Designing a minibinder against heme oxygenase

An aspartate in a loop of heme oxygenase from Alphaproteobacteria stands out at this site, because five residues of the 94-residue starting binder gather around it.

Target: MQLLKNQYEKIVDEICDLRWPALTREELLAIAHAYYYFSVQFCETVEIACRRFPDDRNLQELRNGECMTDNLSPYPGIAAAGEKMNHDEFMRRVVAMSQRSQDDGRRIDELGQAYLAAARRIDPDVRVASLPTYEDGGLARVFTAVLDARDWDDPALAAFHHFLVGHVRLDSNPDMGHGALCRHLVPDDRIVPLWQAFRDLLAGAAPRLAR

Starting binder: MREYSPEEEREMDALLEEGLERYQRVLDRAGPRARKAREELDEIRDALRRGKRFLMFAYFAVSYQRLRDKLPDDPELERELDEIFYGLGEVLAR

Computed backbone of the complex, before any changes:
């Protein structure tokens, strides 16, 4: 028997059903750039969660896997062996490797800043409650869908591929997977705007996804 | 992507092939735990033969990380795998 699907899960379905295999290399580079802004929002949210619940050992372990971590190191040109960084810094370095026009880069920066502004207007308690929706399956589904894209033959895209696969690998660990670390947090229907903003960011970066 | 002269491409491809041959030898020494990585190497080599050097490296990185996760108690093997990974990356950064 299928239970009723949460509203955010319908948005996850929508993102996963986009035309990822049809993306060009340039469109996939735009997606990598847009995803950097999601990674910034996510790292902020993990920090907020740890400040709100300073004695929460599961959230401390989540932070250890996302912030000041070497779990994506080494990667040539981005991370030395043992080098610790936030996952959003890894993505910043991925984006810095890409050679896209200044106009396209500026366009994605504007979309990304609008995304961050939207997320930052949301109540911090609602942002923290969004963590299990990302980590208990939502992002793994999105990453799997993005990995259906075909043209990764670019230095930045190879690094982005590493990031996506690394995240799926890290999240599959039953003891240290990010979903397990967030399951005590109860999702709030007020998180739907966060997922809508993320969908809009991706679709804005590569408009052909929705065609 | 940076354009390479035909001579630069030949040199790059020779160095990349050397790195993949070294990986093959490590996989042969690693025994049954490297079976999946040995299967994956055919696709890695195919990407290089098609001239898709960064695709080859993306596939290599997945295979390398998966193998490294399975061999946590062999620091010498880990060091050799890391040397191959960094070596391939340095060629591609030229």
């Amino acid at each position: 028997m299928q239970l009723l699907k949460n509203q955010y899960e319908k948005i996850v379905d929508e993102i996963c059903d986009l035309r990822w295999p049809a993306l060009t290399r340039e469109e996939l580079l735009a997606i990598a750039h847009a995803y950097y802004y999601f990674s910034v929002q996510f790292c902020e949210t993990v920090e907020i969660a740890c400040r709100r619940f300073p004695d929460d050992r599961n959230l401390q372990e989540l932070r250890n896997g996302e912030c000041m971590t070497d779990n994506l190191s080494p990667y040539p040109g981005i991370a030395a062996a043992g080098e610790k960084m936030n996952h959003d810094e890894f993505m910043r370095r991925v984006v810095a490797m890409s050679q896209r026009s200044q106009d396209d880069g500026r366009r994605i920066d504007e979309l990304g800043q609008a995304y961050l502004a939207a997320a930052r207007r949301i109540d911090p308690d609602v942002r923290v409650a969004s963590l299990p929706t990302y980590e208990d399956g939502g992002l793994a589904r999105v990453f799997t869908a993005v990995l259906d894209a075909r043209d990764w033959d670019d230095p930045a895209l190879a690094a982005f591929h590493h990031f996506l696969v690394g995240h799926v690998r890290l999240d599959s660990n039953p003891d240290m997977g990010h979903g397990a670390l967030c399951r005590h947090l109860v999702p709030d229907d007020r998180i739907v705007p966060l997922w809508q903003a993320f969908r809009d960011l991706l679709a804005g970066a590569a408009p052909r996804l929705a065609r | 992507m940076r354009e390479y002269s035909p001579e630069e491409e030949r040199e790059m491809d020779a160095l990349l092939e050397e790195g993949l041959e070294r990986y093959q030898r490590v996989l042969d020494r690693a025994g049954p735990r490297a079976r999946k990585a040995r299967e994956e190497l055919d696709e890695i080599r195919d990407a290089l033969r098609r001239g898709k050097r960064f695709l080859m490296f993306a596939y290599f990185a997945v295979s390398y990380q998966r193998l490294r996760d399975k061999l946590p108690d062999d620091p010498e093997l880990e060091r050799e795998l890391d040397e191959i990974f960094y070596g391939l990356g340095e060629v591609l950064a030229r």

That aspartate is D153. The site also takes in a second target loop, around P74, and a helical surface running from P155 to R169. All structures and binding effects here come from a model, with nothing measured at the bench. Each candidate carries one or two swaps in the binder and is compared with the parent, the best design so far.

Does K52Y make the binder weaker? Prediction: yes, much weaker. In the parent, loop residue K52 rests against target D153, while the tyrosine version has no reliable modelled placement. Losing a positive charge beside the aspartate may contribute, although the lysine forms no salt bridge there. The swap is dropped.

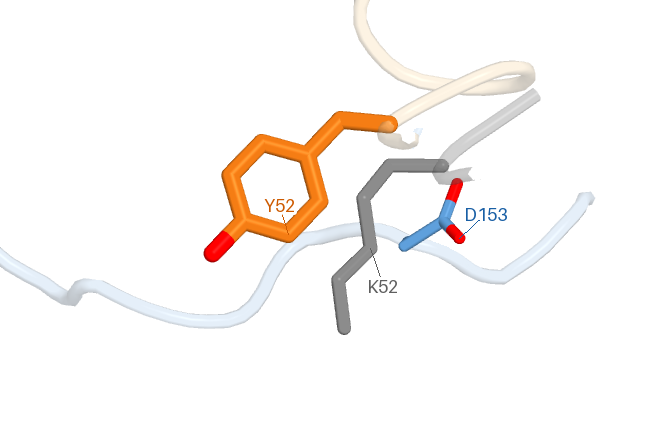
K52Y beside target D153, with the old side chain gray, the new one orange and target residues blue. Only one of the repeated predictions is pictured each time, with dashes for its possible hydrogen bonds; some don't hold up in repeat predictions, and the text doesn't count them.

Suppose M1S is swapped in. Is that an upgrade for binding? Prediction: no, a downgrade. The methionine at the binder's N-terminus lies against target D153 and D154, whereas serine only grazes Q99 and P155. The shorter side chain probably gives up useful contact in this parent, so M1 stays.

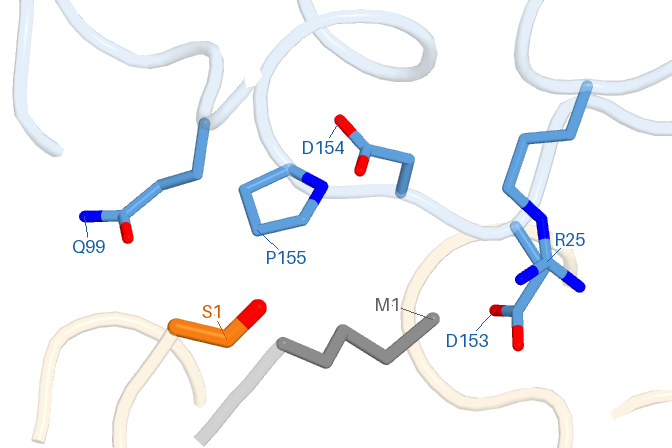
M1S with target Q99, D153, D154 and P155.

Does G89L gain or lose affinity? Prediction: it loses a great deal. G89, in binder helix 4, just brushes target P76. With leucine there, the model cannot settle on a complex. Glycine has no side chain, so a likely explanation is that leucine crowds a close approach to the target loop. The parent stands.

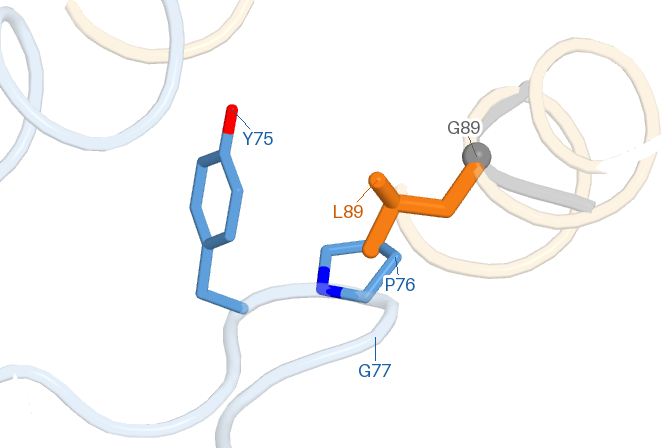
G89L laid onto the parent's pose, with target Y75, P76 and G77.

Is L55N+Q65N worth keeping? Prediction: no, binding declines. Both positions lie in binder helix 3. N55 preserves leucine's contacts with target D153 and adds hydrogen bonds to the backbone of W152 and D153. The shorter N65, however, loses glutamine's hydrogen bond to target R169, and binder F85 comes away from target P74. Neither swap can be blamed alone, but new hydrogen bonds evidently do not guarantee a better design.

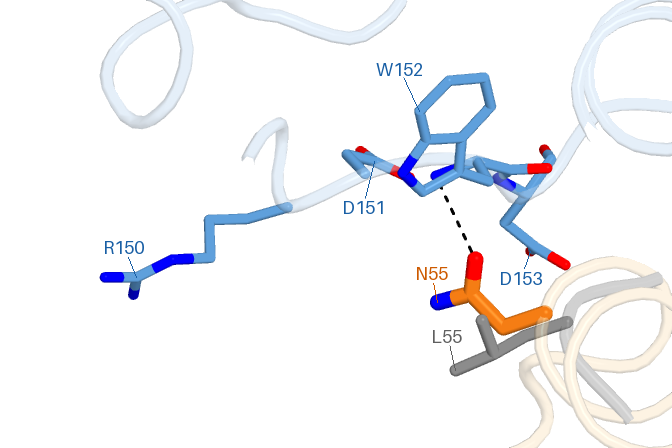
L55N with target R150, D151, W152 and D153.

Does K52R+F57W make the association less stable? Prediction: yes, far less stable. The parent sets K52 against target D153 and F57, from helix 3, against target Y75 and P76. The candidate yields no trustworthy pose. Arginine retains the charge and tryptophan the aromatic character, but both are bulkier, and either might fit poorly. Both are discarded.

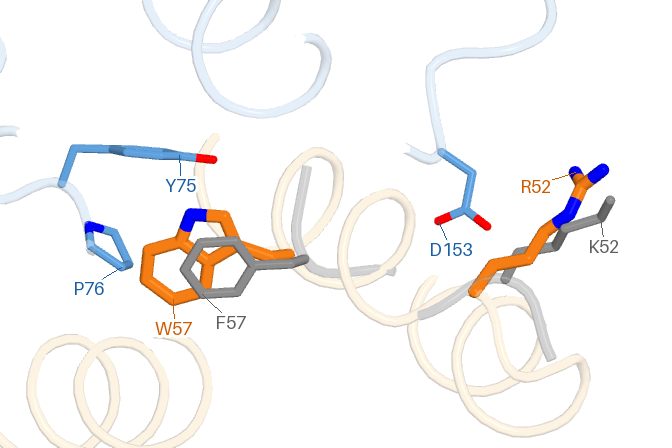
K52R+F57W with target Y75, P76 and D153.

Does Q65R reduce the binder's hold on the target? Prediction: no, the hold becomes much firmer. Glutamine hydrogen-bonds to target R169, while the longer arginine bonds to the backbone of target S73. This leaves two positive charges close together, binder R65 and target R169, but reaching the loop seems to outweigh that cost. Q65R enters the parent.

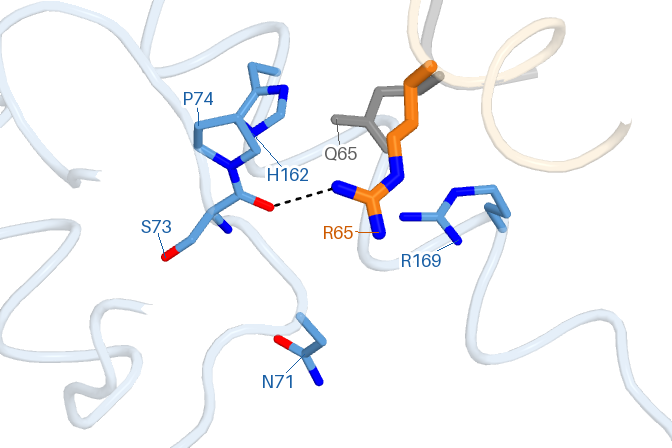
Q65R with target N71, S73, P74, H162 and R169.

Is the binder weaker with F54W? Prediction: no, stronger. Both residues, near the start of helix 3, hydrogen-bond through their backbone to target D153 and lie against D153, D154 and P155. With the partners unchanged, the gain may come from the larger indole ring covering them more fully. F54W is carried forward.

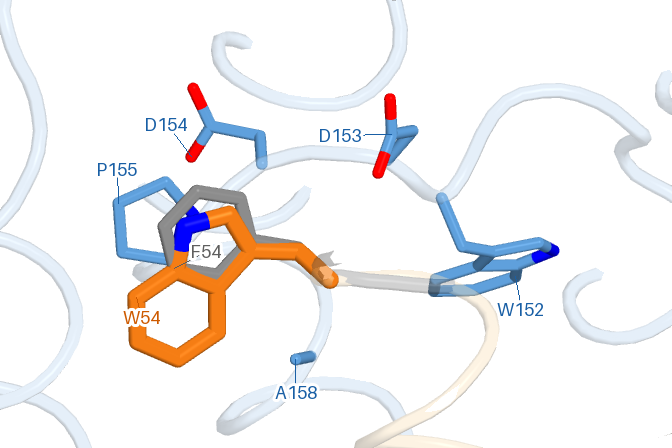
F54W with target W152, D153, D154, P155 and A158.

Would W54H be an upgrade? Prediction: no, a steep downgrade. Tryptophan covers the target from D153 to P155, but histidine leaves the binder without a dependable docking position. Its ring is smaller and more polar than those of tryptophan and phenylalanine, which suggests that this patch needs a broad nonpolar face. W54 remains.

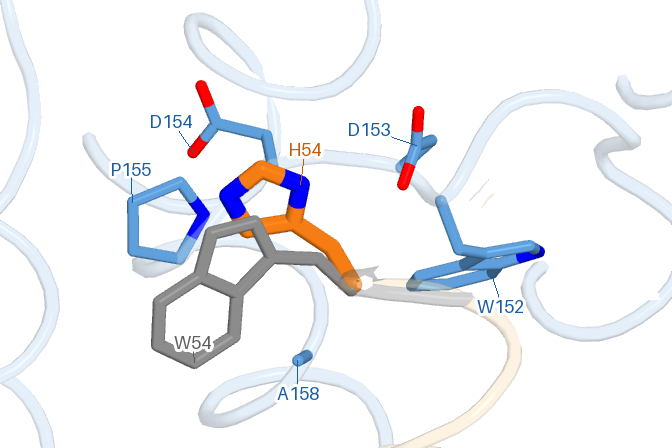
W54H laid onto the parent's pose, with target W152, D153, D154, P155 and A158.

Does A58S+D69E gain or lose affinity? Prediction: it loses heavily. These helix 3 swaps preserve the local contacts: S58 still sits against target A158 and H161, and E69 still forms a salt bridge with target R169. Elsewhere, binder R65 loses its bond to target S73, binder Y86 leaves target P76, and binder R66 nears the like charge of R169. Although binder W54 picks up target A158, the looser grip on the loop may explain the loss. Neither swap is kept.

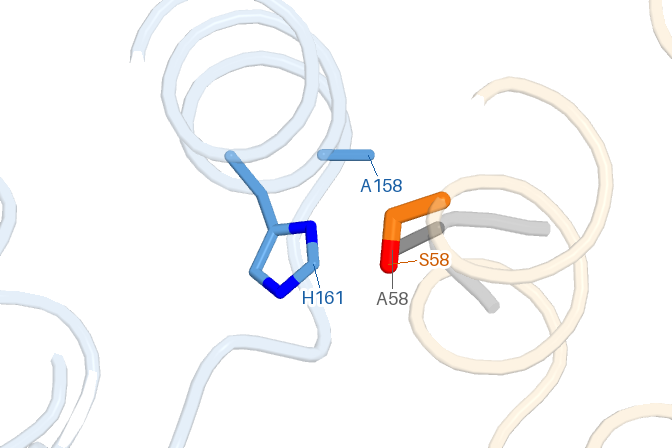
A58S with target A158 and H161.

Is R53Y worth adopting? Prediction: not especially, as binding barely changes. This helix 3 residue hydrogen-bonds to target D153 through its backbone, which tyrosine does just as arginine does. Binder R66 again approaches target R169, with no evident net penalty. The parent keeps R53.

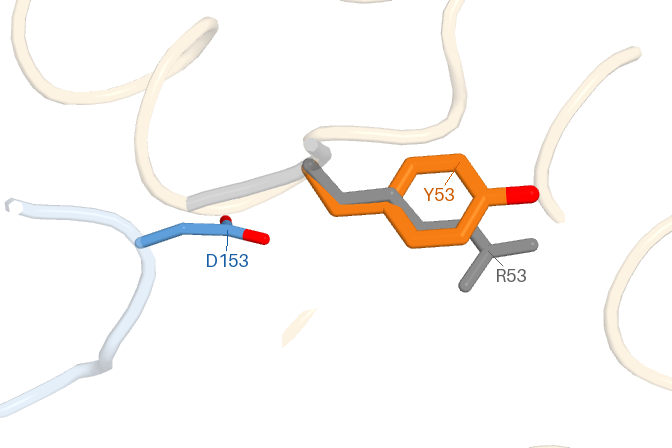
R53Y with target D153.

Does W54R+D73E destabilize the association? Prediction: yes, severely. No convincing complex emerges. Binder D73 is a loop residue with no steady target contact, so suspicion falls on the loss of W54's ring from target D153, D154 and P155, though the pair cannot prove it. Offering a positive charge to two aspartates is apparently not enough, and the candidate is set aside.

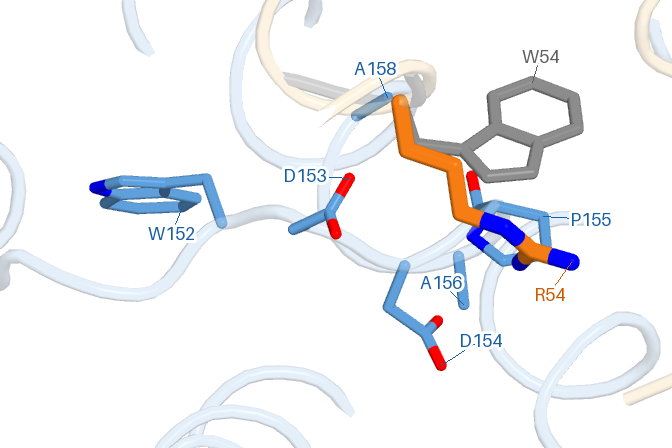
W54R laid onto the parent's pose, with target W152, D153, D154, P155 and A158.

Does F57T loosen the hold? Prediction: yes, greatly. Phenylalanine lies against the rings of target Y75 and P76, while the threonine version cannot be placed with confidence. A short, polar side chain probably fails to fill this hydrophobic contact. F57 is retained.

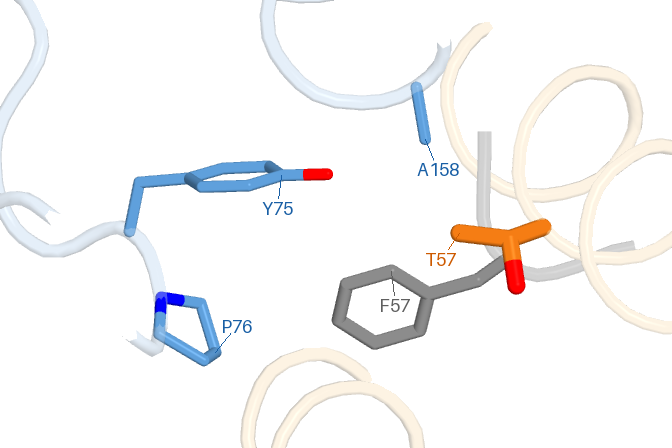
F57T with target Y75, P76 and A158.

Does M1G+R65Y make a weaker binder? Prediction: no, a stronger one. In this parent M1 only skims target Q99 and P155, so glycine has little to lose. R65 bonds to the backbone of target N71 and S73. Y65 bonds to that of L72, S73 and P74, lays its ring against S73, P74 and H162, and removes the like charge near R169. Binder Y64 also meets target P74, and binder Y86 gains a bond to the backbone of target A81. Tyrosine looks the likelier source of the gain, but the swaps are not separated. Both join the parent.

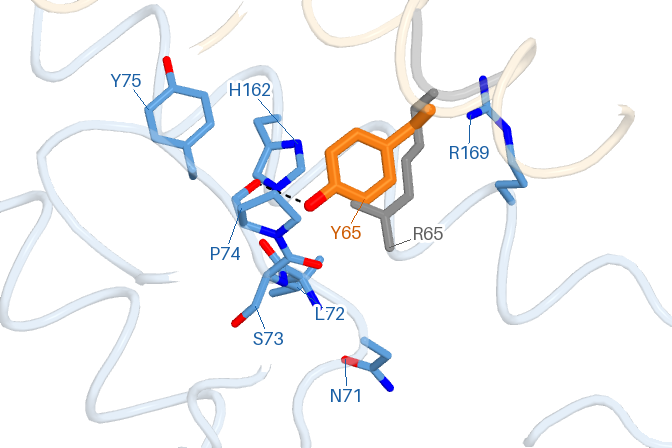
R65Y with target N71, L72, S73, P74, Y75, H162 and R169.

Suppose R53E+Y86F goes in. Is that an upgrade? Prediction: no, more of a wash. E53 keeps the backbone bond to target D153 despite the reversed charge. In helix 4, F86 loses tyrosine's hydrogen bonds to the backbone of target A79 and A81 but still rests on P74 and P76. The ring may therefore matter more than its hydroxyl. The parent is unchanged.

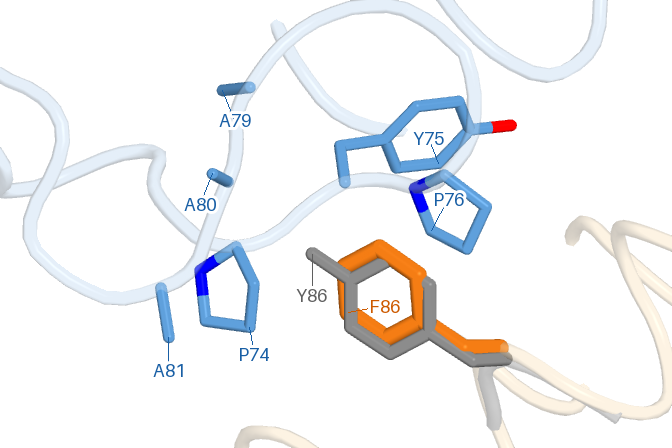
Y86F with target P74, Y75, P76, A79, A80 and A81.

Does W54F+F57L gain or lose affinity? Prediction: neither, affinity is roughly conserved. F54 keeps tryptophan's contacts with target D153, D154 and P155. L57 leaves target P76 and only brushes Y75, but binder A61 now meets Y75 and binder Y86 meets target A80. These new contacts may compensate, and leucine at least keeps the position hydrophobic. The parent keeps W54 and F57.

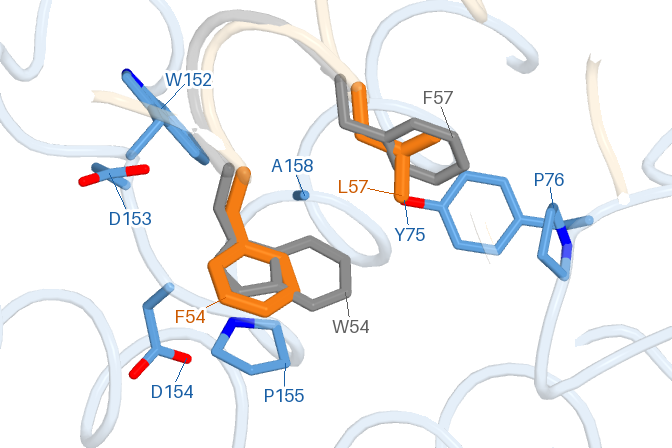
W54F+F57L with target Y75, P76, D153, D154, P155 and A158.

Is L55Y worth keeping? Prediction: no, binding declines. Tyrosine preserves leucine's backbone bond and packing with target D153 and also reaches target W152. These contacts do not explain the decline. L55 stays.

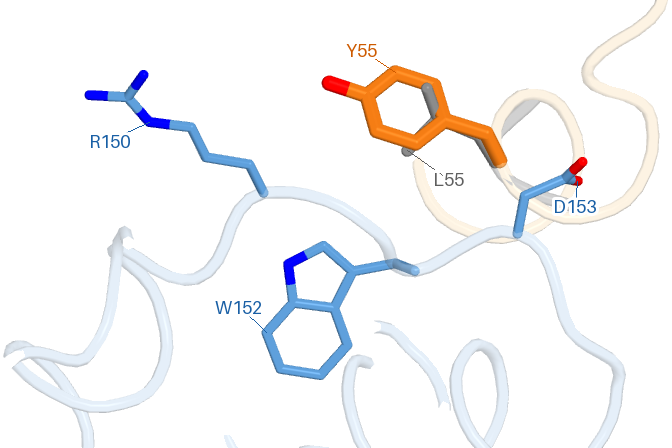
L55Y with target R150, W152 and D153.

Does F57Y+Y64S make the association less stable? Prediction: yes, much less stable. Y57 keeps target P76 but loses Y75. Further along helix 3, serine gives up Y64's contact with target P74, and binder Y65 loses its bond to the P74 backbone. The binder seems to loosen along this loop, though the share due to each swap is unknown. Both are rejected.

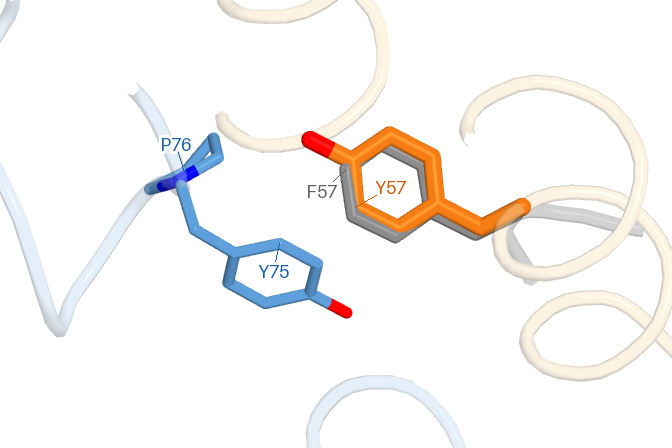
F57Y with target Y75 and P76.

Does Y65A reduce the hold? Prediction: yes, sharply. Alanine merely grazes target R169, giving up tyrosine's bonds to the L72, S73 and P74 backbone and its packing against S73, P74 and H162. This single swap supports the inference that position 65 needs a side chain able to reach the loop. Y65 is kept.

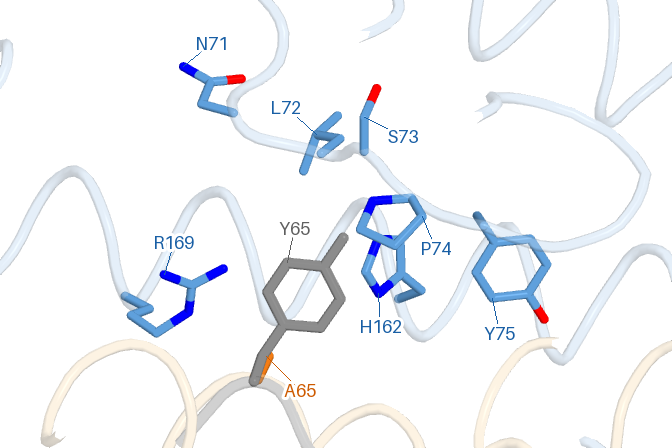
Y65A with target N71, L72, S73, P74, Y75, H162 and R169.

The best design overall differs from the start by M1G+F54W+Q65Y. It is predicted to bind far better, and its modelled interface is confident.

Final binder: GREYSPEEEREMDALLEEGLERYQRVLDRAGPRARKAREELDEIRDALRRGKRWLMFAYFAVSYYRLRDKLPDDPELERELDEIFYGLGEVLAR

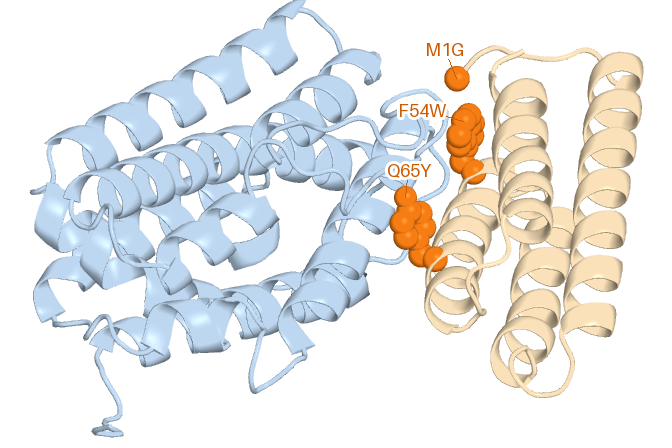
The final complex, with the target pale blue, the binder pale orange and side chains that differ from the start as orange spheres.

The predictions favor a binder that grips both target loops. At target D153, binder positions 53 to 55 supply backbone hydrogen bonds. Position 53 tolerates varied side chains, while 54 favors a large, mostly nonpolar ring such as tryptophan or phenylalanine. Lysine at 52 and leucine at 55 are the safest choices tested.

Along the target loop from L72 to P76, the predictions favor a long hydrogen-bond donor at binder position 65, with tyrosine in the best design. Position 57 suits phenylalanine, although leucine is tolerated alongside F54. The binder's Y64, F85 and Y86 add rings against this loop, and the hydroxyl at 86 appears dispensable. Between the loops, the binder's small, nonpolar A58 and V62 meet target A158, H161 and V165.

The predictions argue against histidine at binder position 54, tyrosine at 52 or 55, a small polar residue at 57, a short side chain at 65, and bulk at 89, where glycine appears to leave room for target P76.